# Nanobody substitutions against a NifU N-terminal domain protein

The target was the NIF system FeS cluster assembly NifU N-terminal domain-containing protein from Candidatus Nanohaloarchaea.

Target sequence: MCLDMYREEILDHSKRPRNEGKLEQEGVESEGKNPSCGDETDIYLKIENGEIKEIKHETDGCAISTASTSILSNRLVGMSTEEVKGLDSDWVQNELEIDLSPMRIKCAMLPVKTIQEALKE

Starting nanobody, numbered sequentially along the chain: EVQLVESGGGLVQPGGSLRLSCTASGMIFYLLDMGWYRQAPGNQRELAATIDITGYIHYADSVKGRFTISRDKNTVYLQMNSLKPEDTAVYYCHLDQLVPGLGEVDYWGQGTQVTVSS

Predicted starting complex, target first:
Amino acid sequence: MCLDMYREEILDHSKRPRNEGKLEQEGVESEGKNPSCGDETDIYLKIENGEIKEIKHETDGCAISTASTSILSNRLVGMSTEEVKGLDSDWVQNELEIDLSPMRIKCAMLPVKTIQEALKE
Amino acid sequence: EVQLVESGGGLVQPGGSLRLSCTASGMIFYLLDMGWYRQAPGNQRELAATIDITGYIHYADSVKGRFTISRDKNTVYLQMNSLKPEDTAVYYCHLDQLVPGLGEVDYWGQGTQVTVSS
Repeated sequence: MCLDMYREEILDHSKRPRNEGKLEQEGVESEGKNPSCGDETDIYLKIENGEIKEIKHETDGCAISTASTSILSNRLVGMSTEEVKGLDSDWVQNELEIDLSPMRIKCAMLPVKTIQEALKE
Repeated sequence: EVQLVESGGGLVQPGGSLRLSCTASGMIFYLLDMGWYRQAPGNQRELAATIDITGYIHYADSVKGRFTISRDKNTVYLQMNSLKPEDTAVYYCHLDQLVPGLGEVDYWGQGTQVTVSS
């Protein structure tokens, strides 16, 4: 019996995404797309004093992009915007605790790339 | 392990229709998606359509509006309408999953020939 429980987390978050919706207050909005497969996400950030305080999202995409957005929306709260600008695919795969094919890495990166675009303003 | 068995290929006139099916058997732990790829002689295998565990669907531009993918449990279907000679290829069923201890693992069927010729 394999006891790797983290992959069950991927399935759960793909079917029951956390932090889905819009912010109740004004924040930074950014739209991201994966042009290879058409995944889309709208991400809403509440940022105070250079720190992410709240994240909401509306994701229309594959199971991996949905699960990544859901899981990482919880992990990114409390990070500084400067820390987030430096995140890469290795960080994402480590947080998801999964080794992904090159195609799936694009799906997993969607939320991070979308947030990083929002932070360029 | 997972085995994929395709059916429904054949010879058809331009403008005709075919429906492919593929049934997966074996140990499926965490399904990511199922789909169809195709390979014409002398070309690389290319994606035609996928449908994932959440129902999210993706089509290649070359087949949008003509092909429809659907899934019922461990069986995936490809309805191919308005077929063109350019659709002539071997069509392969594909399944991608997460396997405990191994990570992402994918599986291929043996392929079914689709020939569109007048």

All structures and outcomes here were computed, and none was measured in an experiment.

## L32Y

In the binder's CDR1, L32 rested against target I64 and R104. The tyrosine mutant scored below the starting design. It could not be placed on the target with confidence, so crowding by the larger ring was only a possible explanation.

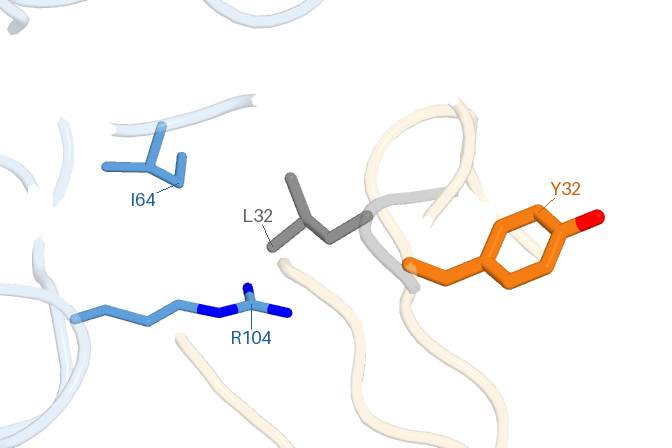
L32Y beside target I64 and R104, with the old side chain gray, the new one orange and target residues blue. Here and below, any dashes link polar atoms that lie close in one sampled model; the description keeps to bonds found in a majority of the models.

## L32F

Phenylalanine replaced the same leucine next to target I64 and R104. This too came out behind the start in the prediction, again without a reliable pose. Since phenylalanine has no hydroxyl, the ring's bulk or shape was the likelier problem in both mutants.

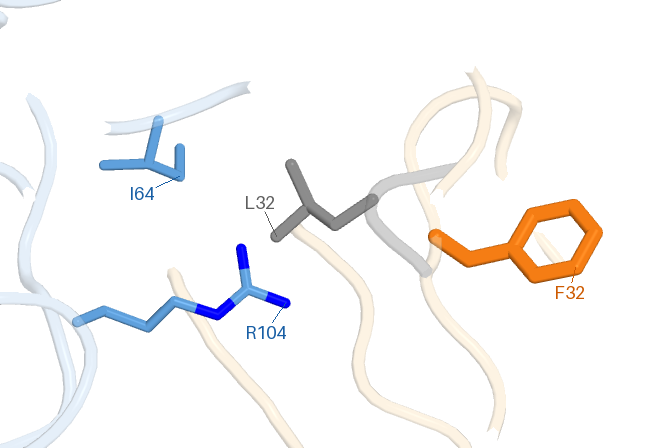
L32F with target I64 and R104.

## T54I+L102G

Binder T54, in CDR2, lay against target S14 and A63, while L102, in CDR3, had no lasting contact. The double mutant scored far above the start and was carried forward.

I54 kept both of threonine's partners. G102 formed backbone hydrogen bonds with target Y6 and D99, and binder G101 gained one to target D4. Isoleucine may have offered a better nonpolar fit, and glycine may have let the loop bend closer, but their contributions could not be separated.

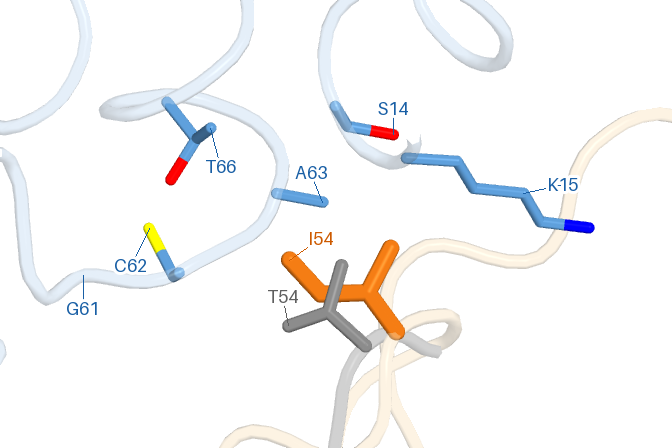
T54I among target S14, K15, C62 and A63.

## E104K

In CDR3, binder E104 formed a salt bridge with target R104, hydrogen-bonded to target D99 and S101, and touched target L100. Lysine put the design far behind the best design so far in the prediction. No dependable pose emerged. The charge reversal probably turned attraction to the arginine into repulsion.

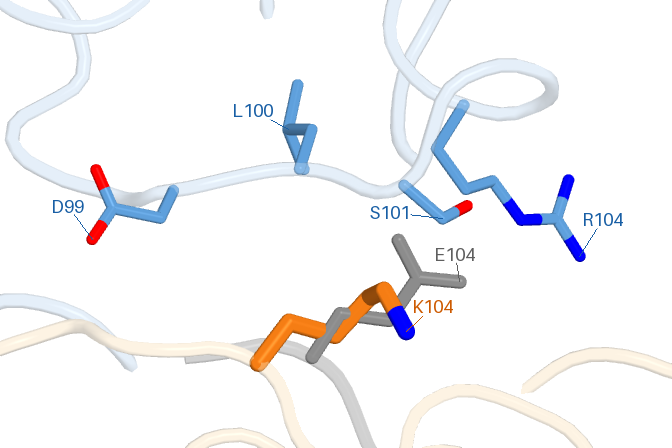
E104K near target D99, L100, S101 and R104.

## Y56F

The binder's Y56, in CDR2, covered target D60, G61 and C62 and hydrogen-bonded to the backbone of target G38. Phenylalanine scored above the best design so far and was kept. The ring lay against all four residues without that bond. Burying a hydroxyl means stripping away its water, a cost the bond may not have repaid.

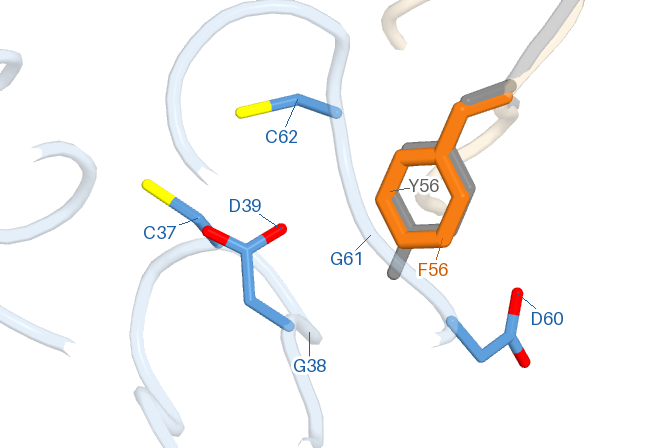
Y56F against target G38, D60, G61 and C62.

## Y30E+F56S

Binder Y30, in CDR1, leaned on target R7, I10 and L11, and F56 covered target G38 and D60 through C62. Together, these substitutions came out far behind in the prediction.

E30 made a salt bridge with target R7 and still touched L11, but S56 found no steady partner. The binder shifted, gaining some contacts elsewhere while L32 left target R104 and D52 left target C62 and A63. Losing two broad rings likely outweighed the new charge pair, though neither substitution was tested alone.

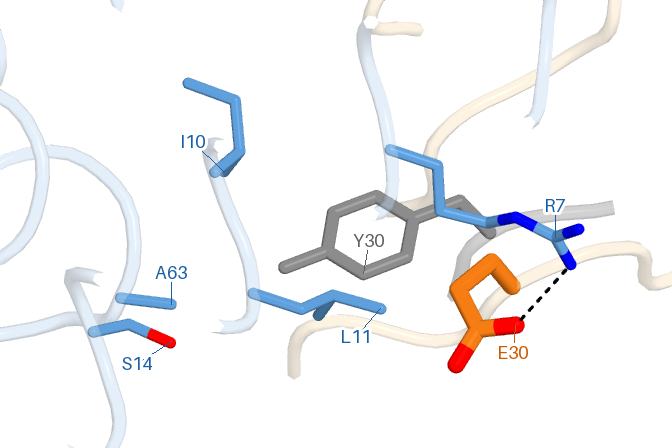
Y30E beside target R7, I10 and L11.

## D96P

Binder D96, in CDR3, made a salt bridge with target R104. With proline there, the mutant scored far below the best design so far. P96 hardly reached the arginine, and binder E104 lost its backbone hydrogen bond to target D99. Besides removing a charge, proline's rigid backbone may have distorted the loop.

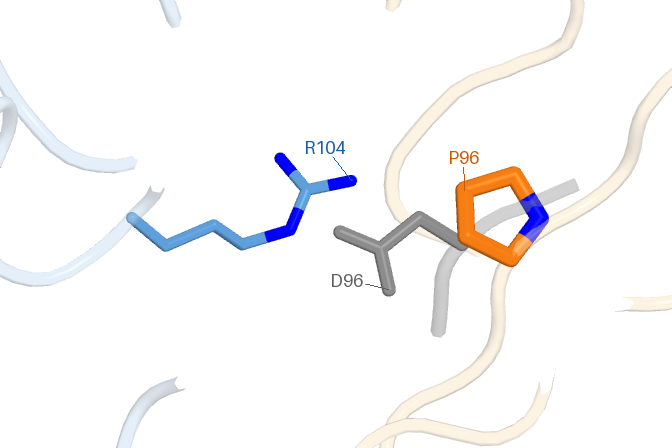
D96P with target R104.

## D96M

Methionine took the place of the same aspartate that paired with target R104. It came out behind in the prediction, though by less than proline. M96 lay against the arginine and binder V99 gained a backbone hydrogen bond to target R7, but binder L32 lost touch with R104. Nonpolar contact seemed a poor replacement for the salt bridge.

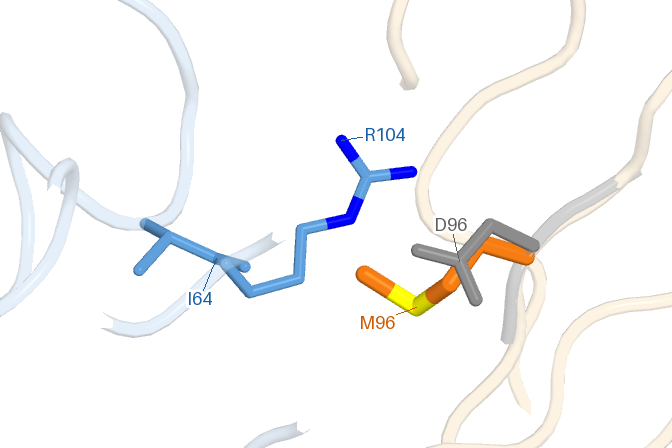
D96M near target I64 and R104.

## G101N

Binder G101, in CDR3, only grazed target L3 and Y6. The asparagine mutant scored about level with the best design so far and was not adopted. N101 merely brushed L3, suggesting that a side chain here had little to engage.

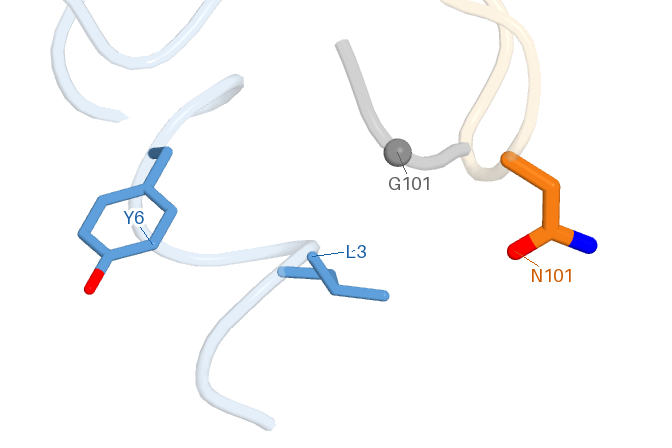
G101N near target L3 and Y6.

## G103R

Also in CDR3, binder G103 had only faint contact with target D99. Arginine came out ahead in the prediction and joined the design. R103 was just as loosely in touch with D99, so the contacts did not explain the gain. Longer-range attraction to the aspartate was possible, but no salt bridge appeared.

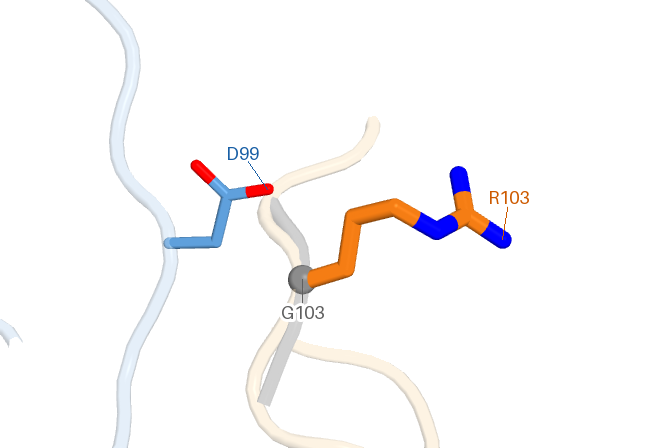
G103R with target D99.

## I54Y

Binder I54 sat against target S14 and A63. Tyrosine scored far below the best design so far. It kept both contacts and added target K15, while binder H58 picked up target S36. The extra contacts did not account for the drop, though the ring may have fitted awkwardly where a smaller side chain had sufficed.

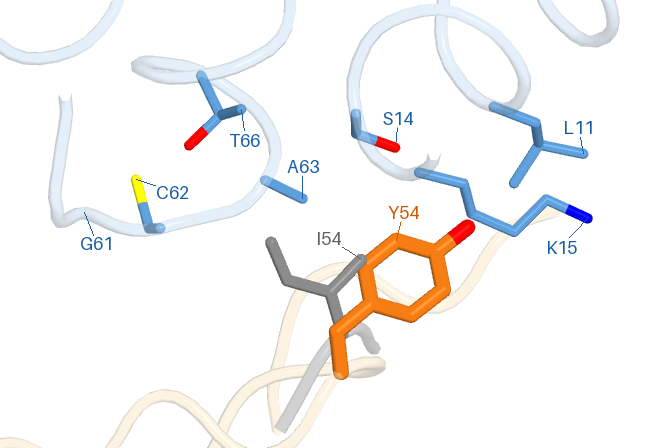
I54Y among target S14, K15 and A63.

## L32E

Glutamate replaced the binder leucine that touched target I64 and R104. The mutant came out behind in the prediction. Despite the nearby arginine, E32 held no stable contact. Binder Y30 also lost target L11, although binder L31 reached target I10 and binder E104 regained a salt bridge with target R104. Taken with the aromatic mutants, this suggested a site suited to a medium-sized nonpolar side chain.

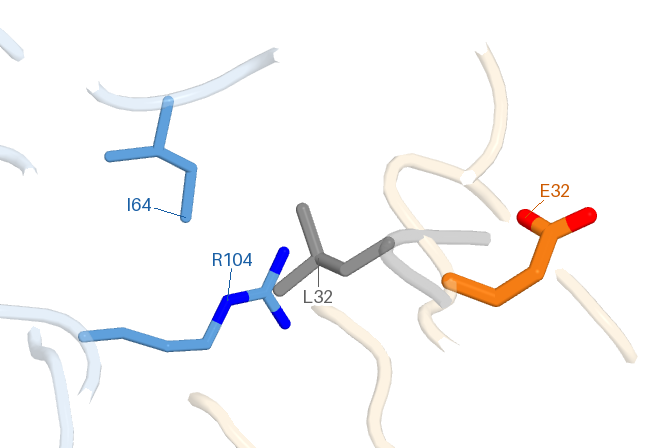
L32E beside target I64 and R104.

## Y30F

At this stage, binder Y30 touched target I10 and L11. Phenylalanine scored above the best design so far and was retained. F30 contacted both residues and target R7 as well. Without the hydroxyl, the ring probably settled more easily on this largely nonpolar helix face.

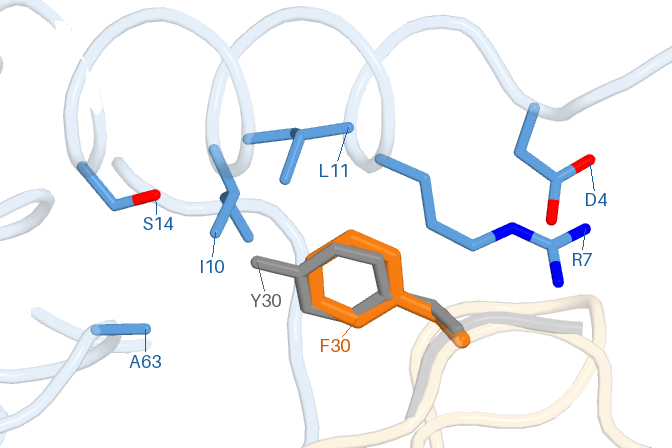
Y30F against target R7, I10 and L11.

## G101R

Binder G101 now made only glancing contact with target Y6 and E97. Arginine came out roughly even in the prediction, so glycine stayed. R101 hydrogen-bonded to target D4 through its backbone, which needs no particular side chain. As with asparagine, the side chain seemed to add little.

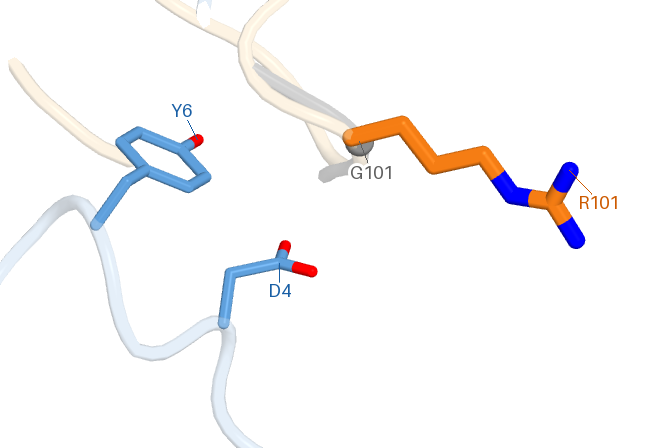
G101R near target D4 and Y6.

## G102S

The backbone of binder G102 hydrogen-bonded to target Y6 and D99. Serine scored below the best design so far. S102 kept the D99 bond, touched target I98 and bonded to the backbone of target E97, but both it and binder V99 lost their bonds to Y6. Even a small side chain may have disturbed a loop shape that glycine allowed.

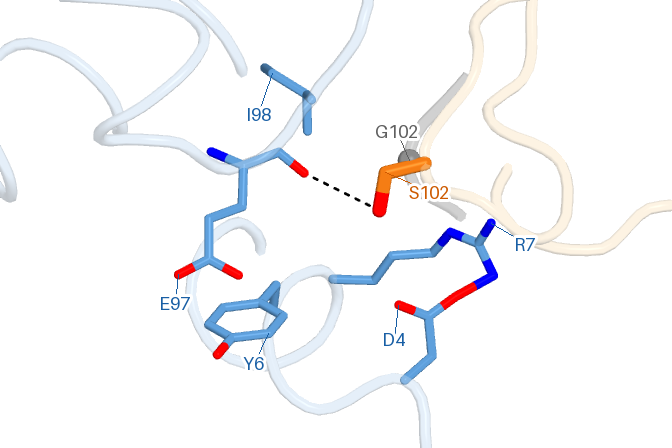
G102S among target Y6, E97 and I98.

## I54V+G101P

Binder I54 contacted target S14 and A63, while G101 skimmed target Y6 and E97. In the prediction, this pair of substitutions came out far behind.

V54 held only A63, P101 scarcely met target D99, and binder V99 lost its backbone bond to target Y6. Valine may have been too short, proline may have constrained CDR3, or both.

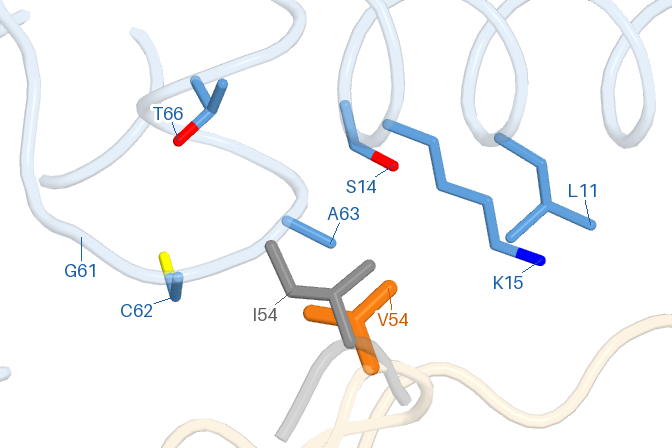
I54V near target S14 and A63.

## F56Y

Binder F56 lay across target G38, D60, G61 and C62. Restoring tyrosine gave a mutant that scored below the best design so far. The hydrogen bond to the G38 backbone returned, and the ring still covered the other three residues. This mirrored Y56F and supported the inference that the hydroxyl cost more than it contributed.

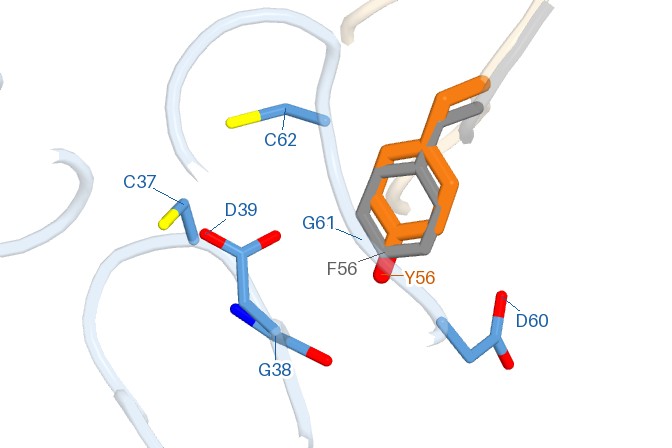
F56Y against target G38, D60, G61 and C62.

## The final design

The best design overall carried Y30F+T54I+Y56F+L102G+G103R. It scored far above the start, and its interface was predicted with confidence.

Final sequence: EVQLVESGGGLVQPGGSLRLSCTASGMIFFLLDMGWYRQAPGNQRELAATIDIIGFIHYADSVKGRFTISRDKNTVYLQMNSLKPEDTAVYYCHLDQLVPGGREVDYWGQGTQVTVSS

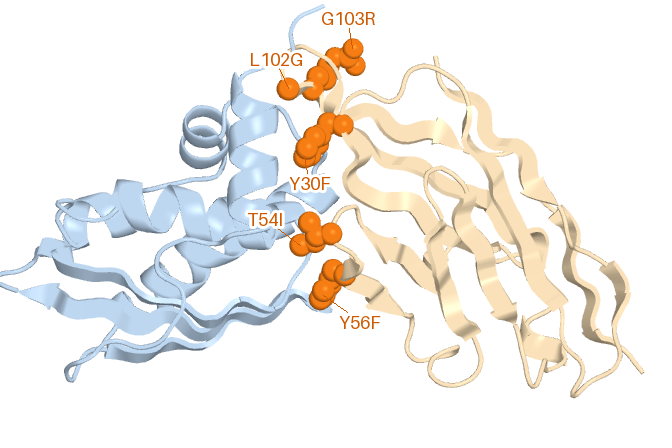
The final complex, with the target pale blue, the binder pale orange and side chains that differ from the start as orange spheres.

## What the predictions favored against this target

The predictions favored nonpolar side chains of the right size in CDR1 and CDR2. Phenylalanine was preferred to tyrosine at binder position 30, on target R7, I10 and L11, and at position 56, over target G38 and D60 through C62. Leucine suited position 32, beside target I64 and R104, where rings and glutamate both fared worse. Isoleucine was preferred to tyrosine at position 54, against target S14 and A63.

Around target R104, the predictions favored acidic partners. Binder D33 and D96 formed salt bridges with it in the final design, while binder E104 lay against it and hydrogen-bonded to target D99 and S101. Removing the charge at 96 or reversing it at 104 was unfavorable. Binder D52 and H58 added hydrogen bonds to the target backbone at A63 and S36, but like D33 they were never varied.

The tip of CDR3 worked largely through its backbone, with binder V99 bonding to target Y6 and binder G102 to target Y6 and D99. Glycine was favored over serine at 102, and arginine over glycine at 103 for unclear reasons, while position 101 tolerated asparagine or arginine. Both mutants that put proline into CDR3 scored far lower, although one also changed position 54.